# Reading a minibinder's interface with the Rex repressor

The target, the redox-sensing transcriptional repressor Rex: MGVQNKVSLPVIKRLPKYYRYLTNLSADGKEKISSSELAHMMGTTASQVRQDFNCFGGFGQQGIGYKVDVLRAEIGKLLFGDGERLPTILIGAGHLGSAVSSFISRDTNGYRLIGVFDINPDLFGKEMSGVPILPLHTLSDFCAQHHPEVAVLCVPRQSAIDLAGDLVSYGIHGVWNFSHYDLSVEYPELTVENVHLGDSLMSLGYRLRNKE

The starting design, a 69-residue minibinder: GIEEDAAELKRIFSKYDNLDDATKEDRRRVLRIFARHGFTNLMDYAESQGDDALLFGIKAFIFILLQNQ

Modelled complex:
Amino acid sequence: MGVQNKVSLPVIKRLPKYYRYLTNLSADGKEKISSSELAHMMGTTASQVRQDFNCFGGFGQQGIGYKVDVLRAEIGKLLFGDGERLPTILIGAGHLGSAVSSFISRDTNGYRLIGVFDINPDLFGKEMSGVPILPLHTLSDFCAQHHPEVAVLCVPRQSAIDLAGDLVSYGIHGVWNFSHYDLSVEYPELTVENVHLGDSLMSLGYRLRNKE
Amino acid sequence: GIEEDAAELKRIFSKYDNLDDATKEDRRRVLRIFARHGFTNLMDYAESQGDDALLFGIKAFIFILLQNQ
């Protein structure tokens, strides 16, 4: 089943946070958790947790709490599906691409990194997260042969602008976008998740300056 | 100032193919520079200089910090 059009984006965007907390709880051996306990850990309210869960059918019995492993698995199905991992390419093999590829290879259940692309010939043939770095000009042939579903963009803004139409024509349906060019404005057929790293870290920067 | 600190960031970033491998000492140095100027100012500076290596190094380090929360 695809995306439910009636569930608000803020609810959908909270699912990864639930998943992370439940993953940590499972690793710590916690067997059950209440909506109240989970809300406390997350800095929200029990009613918000219950409201969010009701958008997806409630995830089981409220009165005795949730089995951590079961709840994590159900939320995982929403986030990643229970089918094959989405074939994923990454474009831009610099430091950001390297960090993001390591994350995809290590920490996600829904994505499979199958190709990495760059324009810098000094990188060609080197491996990134177990995948060779290929010349960007080979991207069309690669997509025709391997049919990636998702592209991760770790390139400058102008490069993303230049690539956007090509990605659509190559059959890419989803973009995880670090470039600050919102491809969905010009290409609404793409499902785009835009990442704004700088603005999201202001509170961290404040805490670092005021540490001790 | 920011020019000297930006050069230090580039020096640190050049030591590693993947910034996940950065030593605790180098991480602390980077964090002190980030605390001094702020992430936005450092990225704005890198963009004003056309310095993609610096910009994407800063972004990579931020990404790593966010994932290790």

The site on Rex included a helix carrying His95, Leu96, Ala99 and Phe103, a loop from Cys154 to Pro156, the aromatic residues Trp176 and Phe178, and a stretch from Leu197 to Met202. The binder laid its fourth helix across this largely nonpolar surface, while the loop after its first helix met the His95 helix. Below, residues numbered up to 69 belong to the binder and higher numbers to Rex.

All structures and outcomes were computed rather than measured, so every effect on binding is a prediction. Each step started from the baseline, the best design up to that point.

## The edges of the site

Step 1 changed leucine 66 to glutamate and improved predicted binding. On the fourth helix, Leu66 had only grazed Rex Leu197 and Ser200, whereas Glu66 hydrogen-bonded to the backbone of Gly198. A carboxylate can accept a bond from a backbone amide, which probably suited this spot better than a loosely held hydrocarbon. Binder Phe39 also gained contact with Met202, and Phe56 with Cys154. Glu66 entered the baseline.

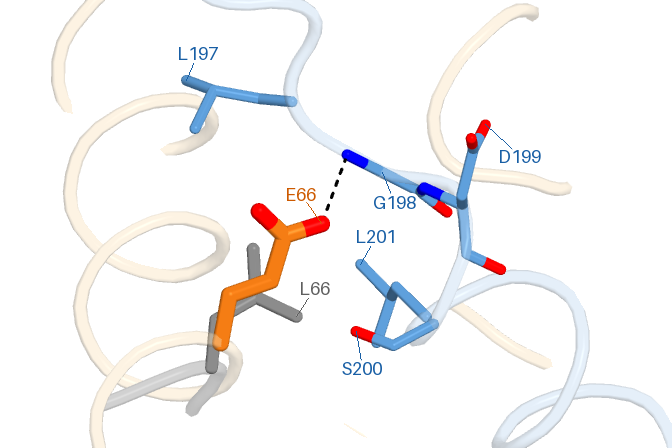
Leucine 66 to glutamate beside Rex Leu197 to Leu201, with the old side chain gray, the new one orange and target residues blue. The close-ups each come from a single predicted structure, whose polar contacts are dashed; a bond that most other predictions lack is treated as absent in the text.

Step 2 combined asparagine 18 to tyrosine, aspartate 20 to leucine and phenylalanine 39 to valine, and predicted binding was reduced. In the binder loop, Tyr18 traded hydrogen bonds to Rex Ser98 and Ser102 for packing against Ser98 and a bond to the Ser129 backbone. Leu20 made only glancing contacts, and Tyr16 lost its backbone bond to His95. On the third helix, Val39 kept Leu201 but no longer reached Gly198 or Met202. Any of these losses could have mattered, and the baseline stood.

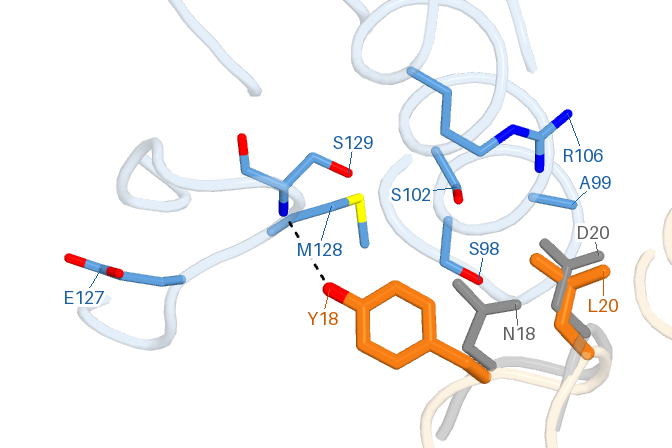
Asparagine 18 to tyrosine and aspartate 20 to leucine near Rex Ser98, Ser102, Arg106 and Ser129.

In step 3, alanine 35 to glutamine with glutamate 66 to leucine reduced predicted binding. Position 35, on the second helix, merely brushed Rex Arg209 in either form. Leu66 gave up the Gly198 bond, the likelier cause given step 1. Neither substitution was kept.

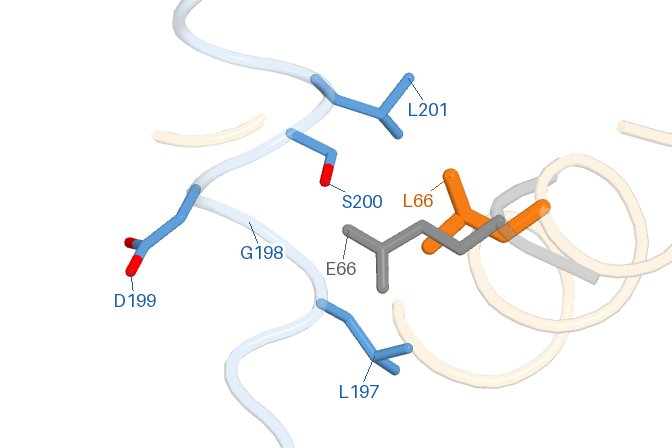
Glutamate 66 to leucine beside Rex Leu197, Gly198 and Ser200.

## Along the fourth helix

Predicted binding was essentially unchanged by step 4, phenylalanine 56 to alanine. The ring had rested against Rex Leu96, Cys154, Val155 and Pro156, while alanine scarcely reached His95 and Leu96. Binder Asp52 now leaned on Pro156, perhaps offsetting the loss. Phe56 stayed in the baseline, although its ring appeared dispensable.

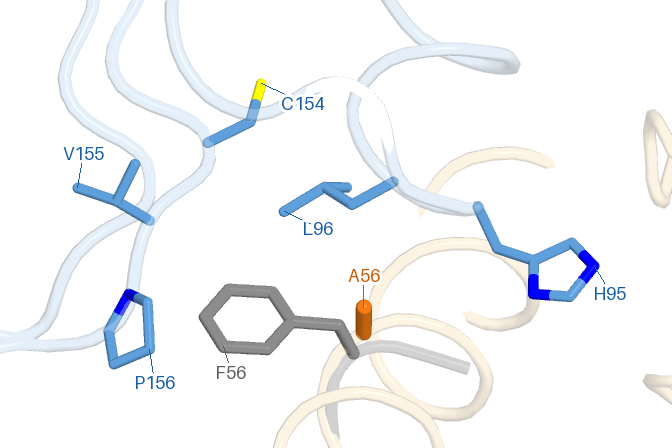
Phenylalanine 56 to alanine near Rex His95, Leu96 and Cys154 to Pro156.

Step 5 paired alanine 60 to serine with phenylalanine 63 to alanine and greatly reduced predicted binding. Ala60 had sat against Rex His95 and Leu96, and Phe63 had filled a hydrophobic pocket formed by Ala99, Val100, Phe103, Trp176, Phe178 and Leu197. The variant could not be placed reliably on Rex and was dropped. Emptying that pocket was a plausible cause, but the serine's effect could not be separated from it.

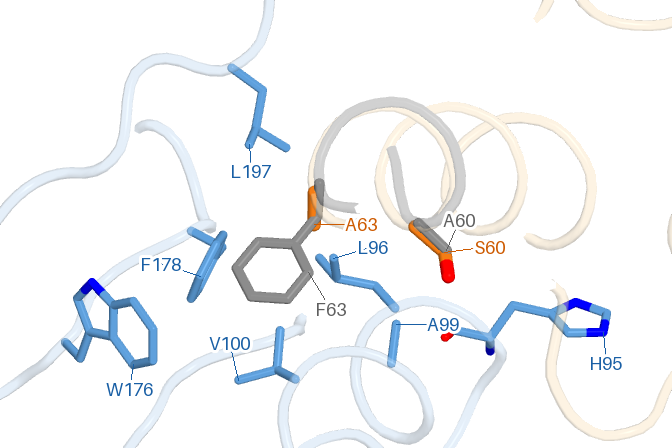
Phenylalanine 63 to alanine and alanine 60 to serine, laid onto the earlier design's pose, near Rex His95, Leu96, Val100 and Phe178.

Step 6, phenylalanine 56 to valine, reduced predicted binding. Valine contacted Rex Gly94, Leu96 and Pro156 but not Cys154 or Val155. Elsewhere, binder Asp52 met Pro156, Lys59 bonded to the Phe178 backbone, and Phe63 lost Trp176. Since the smaller alanine had been tolerated, lost bulk was a poor explanation. Valine branches close to the backbone and may have fitted the helix badly. It was not kept.

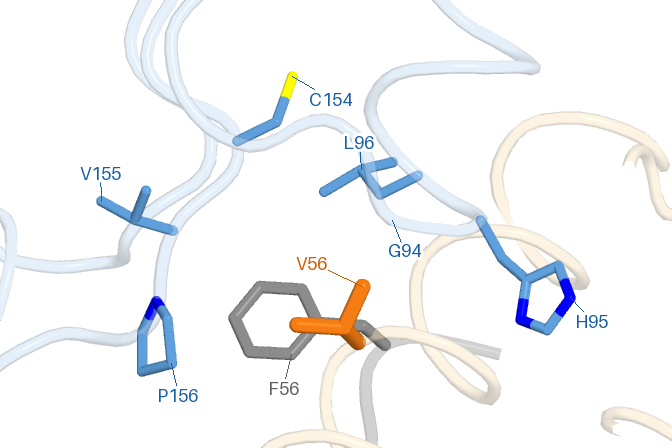
Phenylalanine 56 to valine near Rex Gly94, Leu96 and Pro156.

With aspartate 52 to phenylalanine and glutamine 67 to isoleucine, step 7 left predicted binding about level. Phe52 packed against Rex Pro156, which aspartate had only skimmed, and Ile67 lay on Phe103 as glutamine had. Binder Asp17 gained a backbone hydrogen bond to Ser98, while Phe39 lost Met202. The added nonpolar surface brought no net benefit, so the baseline remained.

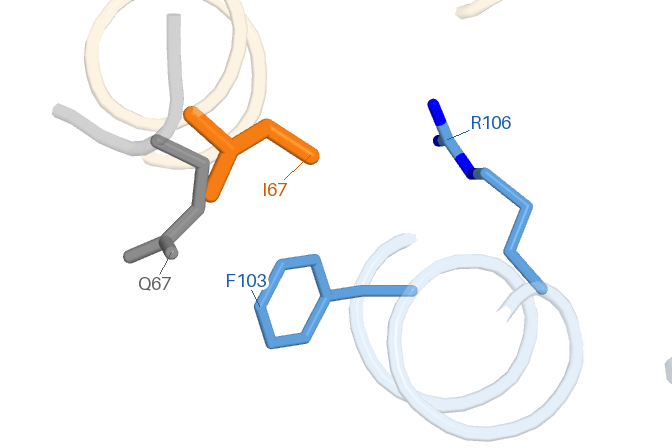
Glutamine 67 to isoleucine beside Rex Phe103 and Arg106.

Step 8 introduced alanine 60 to isoleucine, isoleucine 64 to phenylalanine and glutamate 66 to threonine. Predicted binding was sharply reduced, and no dependable complex emerged. Larger side chains may have crowded the Rex helix, where Ala60 had met His95 and Leu96 and Ile64 had met Ala99. Threonine may also have been too short to reach Gly198. All three were discarded.

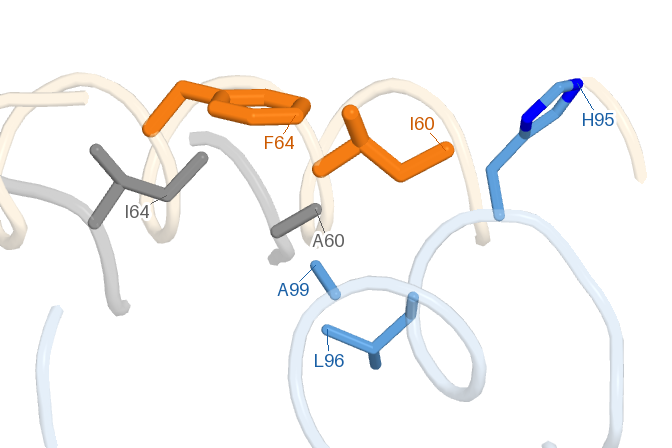
Alanine 60 to isoleucine and isoleucine 64 to phenylalanine near Rex His95, Leu96 and Ala99.

In step 9, phenylalanine 13 to asparagine, aspartate 52 to leucine and glutamate 66 to leucine greatly reduced predicted binding. Phe13, on the first helix, had bonded to Rex His95 through its backbone, and Asp52 had lightly touched Pro156. Leu66 had already fared worse than glutamate, and removing the Phe13 ring might have disturbed the binder's fold. With no trustworthy pose, the contacts could not settle the cause. The baseline held.

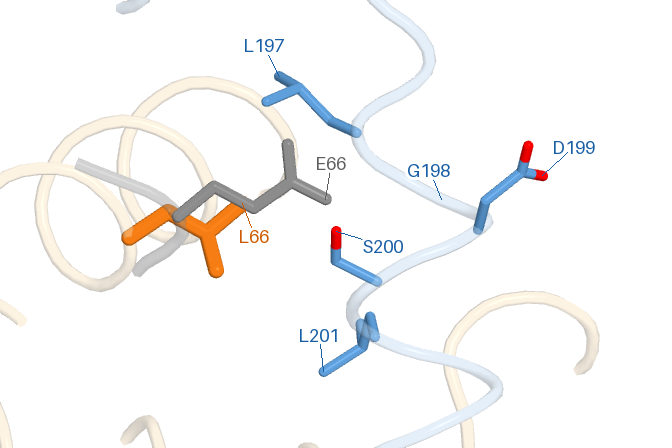
Glutamate 66 to leucine alongside Rex Leu197 to Leu201.

Step 10, phenylalanine 56 to methionine, improved predicted binding. Methionine kept the packing against Rex Leu96, Val155 and Pro156, though not Cys154. The contacts of binder Asp52, Lys59 and Phe63 shifted just as they had with valine, so those shifts alone could not explain the gain. A flexible, unbranched side chain perhaps suited the helix while still reaching the Rex loop. Met56 joined the baseline.

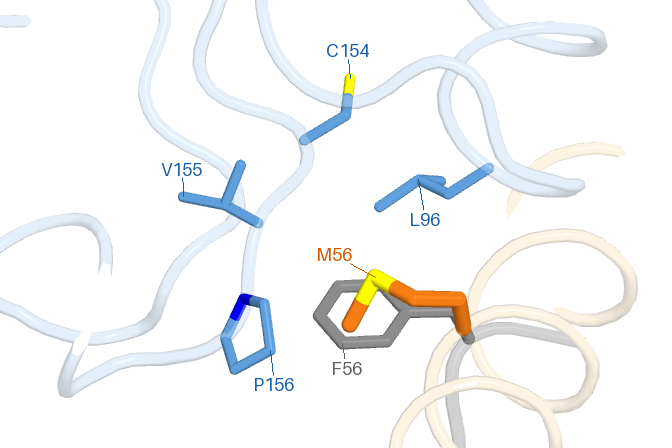
Phenylalanine 56 to methionine against Rex Leu96, Cys154, Val155 and Pro156.

## Around the His95 helix of Rex

Step 11 changed aspartate 20 to glutamate and glycine 57 to serine, and predicted binding improved. Glu20 preserved the salt bridge that Asp20 by then made with Rex Arg106. Ser57 both packed against and hydrogen-bonded to His95, which glycine had hardly touched. Binder Met56 gained Cys154, while hydrogen bonds from Asn18 to Ser102 and from Glu66 to Ser200 disappeared. The His95 bond was an attractive explanation, but neither substitution was tested alone. Both were carried forward.

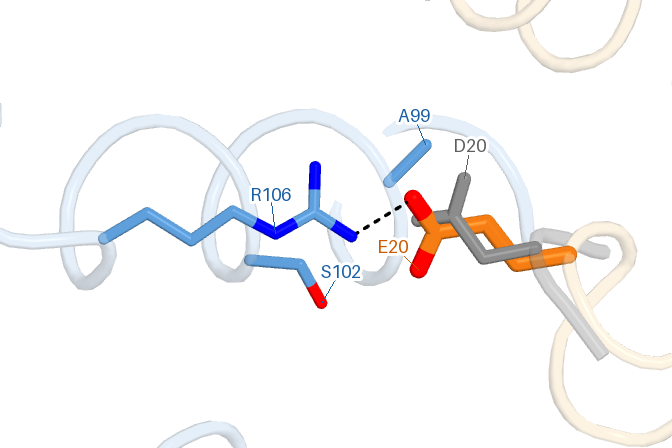
Aspartate 20 to glutamate near Rex Ala99, Ser102 and Arg106.

Leucine 19 to glycine, phenylalanine 63 to isoleucine and glutamate 66 to serine made up step 12, which severely reduced predicted binding. The variant had no credible placement and was set aside. It lacked the leucine that had rested on Rex His95, the ring in the hydrophobic pocket and the carboxylate that had reached Gly198, so several supports may have failed together.

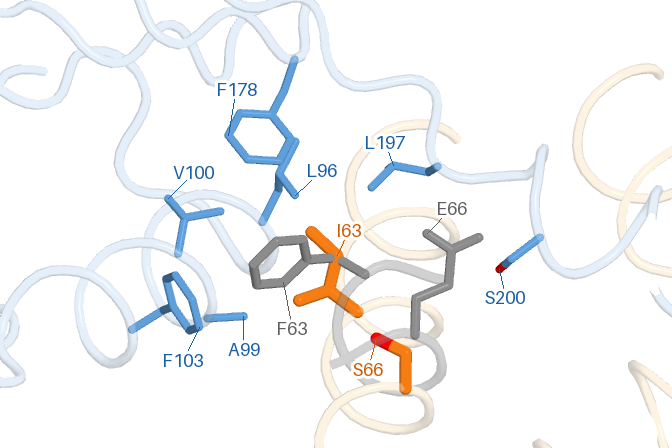
Phenylalanine 63 to isoleucine and glutamate 66 to serine near Rex Val100, Phe103, Phe178, Leu197 and Ser200.

Step 13, serine 57 to alanine with lysine 59 to glutamine, reduced predicted binding. Ala57 still touched Rex His95 but could not hydrogen-bond to it. Gln59 kept Leu96 and Leu197 but bonded to His180 instead of the Phe178 backbone. Although binder Asn18 regained its bond to Ser102, one or both of the lost bonds apparently mattered more. Ser57 and Lys59 stayed.

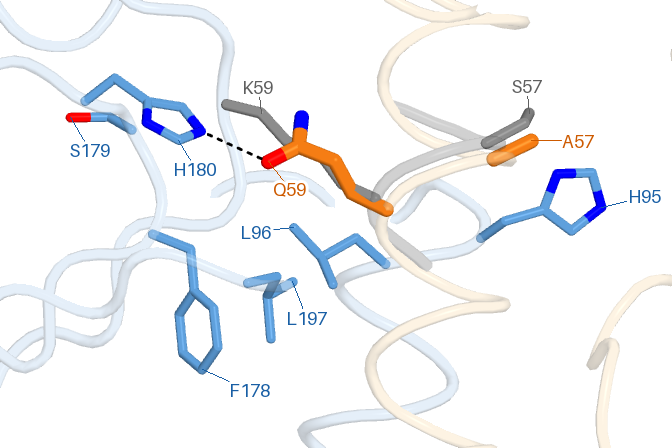
Lysine 59 to glutamine and serine 57 to alanine near Rex His95, Phe178 and His180.

After step 14, serine 57 to tyrosine and phenylalanine 63 to tyrosine, predicted binding was greatly reduced. No reliable pose was found, and the baseline was retained. Tyr57 may have been too bulky beside Rex His95, or Tyr63 may have pushed a hydroxyl into the nonpolar pocket, where burying it without a partner would be costly.

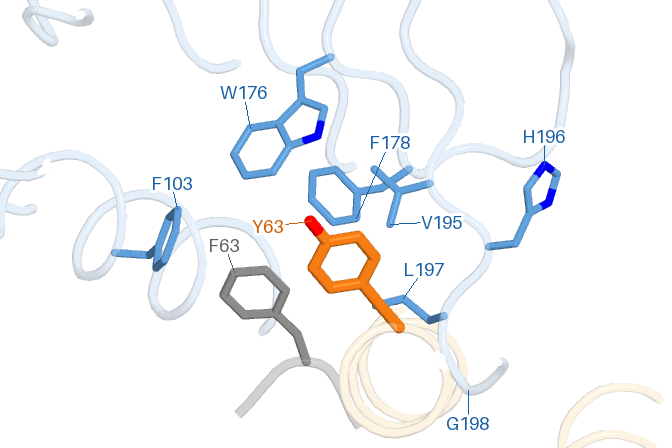
Phenylalanine 63 to tyrosine, laid onto the earlier design's pose, among Rex Phe103, Trp176, Phe178 and Leu197.

## The Leu201 flank and the His95 face

Step 15 combined leucine 19 to phenylalanine with phenylalanine 39 to alanine, reducing predicted binding. Phe19 lay against Rex His95 as leucine had, while Ala39 gave up packing on Gly198, Leu201 and Met202 for a faint touch of Leu201. Binder Phe63 regained Trp176, and Asn18 lost its bond to Ser98. Either the thinner flank or a disturbed loop could have been responsible, and neither substitution was adopted.

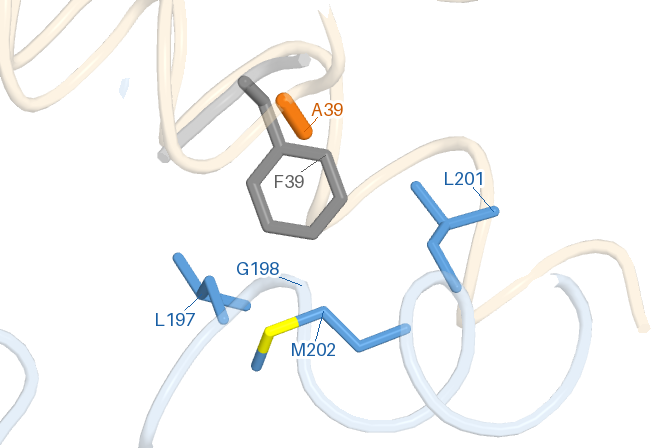
Phenylalanine 39 to alanine near Rex Gly198, Leu201 and Met202.

In step 16, phenylalanine 39 to alanine, alanine 60 to glycine and glutamine 67 to isoleucine together improved predicted binding. Ala39 made no lasting contact with Rex, Ile67 stayed on Phe103, and Gly60 only skimmed His95, Leu96 and Ala99. Binder Met56 exchanged packing on Leu96 and Cys154 for a backbone-to-backbone hydrogen bond with Leu96, and Asn18 lost its Ser98 bond. Removing the methyl group at position 60 may have let the two helices approach more closely. The other two substitutions had appeared earlier in combinations that brought no gain, which pointed toward Gly60 without isolating it. All three were kept.

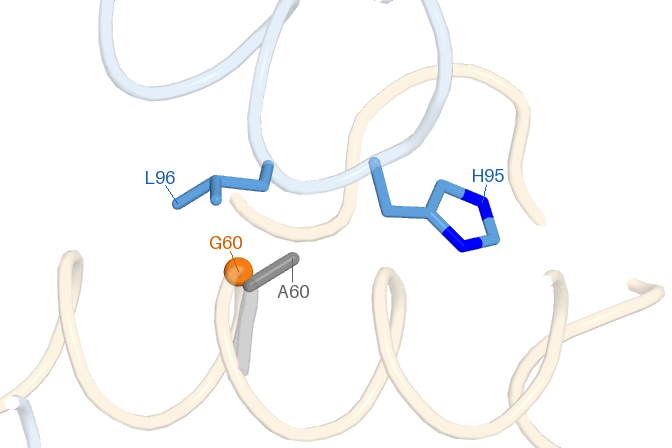
Alanine 60 to glycine facing Rex His95 and Leu96.

## The whole interface

The step 16 design ranked best overall, with predicted binding greatly improved over the start. It carried Glu20, Ala39, Met56, Ser57, Gly60, Glu66 and Ile67.

Its sequence: GIEEDAAELKRIFSKYDNLEDATKEDRRRVLRIFARHGATNLMDYAESQGDDALLMSIKGFIFILEINQ

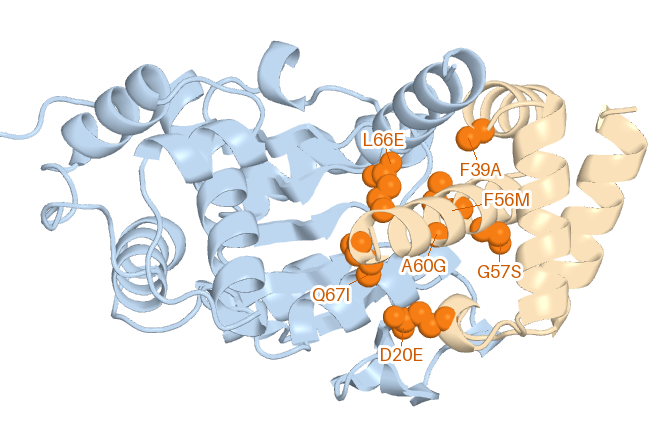
The whole final complex, with Rex pale blue, the binder pale orange and side chains that differ from the start as orange spheres.

The predictions favored a fourth helix with a nonpolar center: Phe63 in the Rex pocket, flanked by Ile62 and Leu65 on Leu201, Ile64 on Ala99 and Ile67 on Phe103. Facing His95 and Leu96, the best design had a very small residue at 60 and a small hydrogen-bonding one at 57. Flexible methionine was preferred at 56. Around this center, the predictions favored polar side chains with partners in reach: Glu66 near Gly198 and Ser200, Lys59 at the Phe178 backbone, and an acid at 20 opposite Arg106. A large residue at 39 was not required in the best combination.

They disfavored valine at 56 and leucine at 66. Variants that replaced Phe63 or put bulky residues at 57 or 60 were among the poorest, so those changes looked worth avoiding, although each was tested only alongside other substitutions.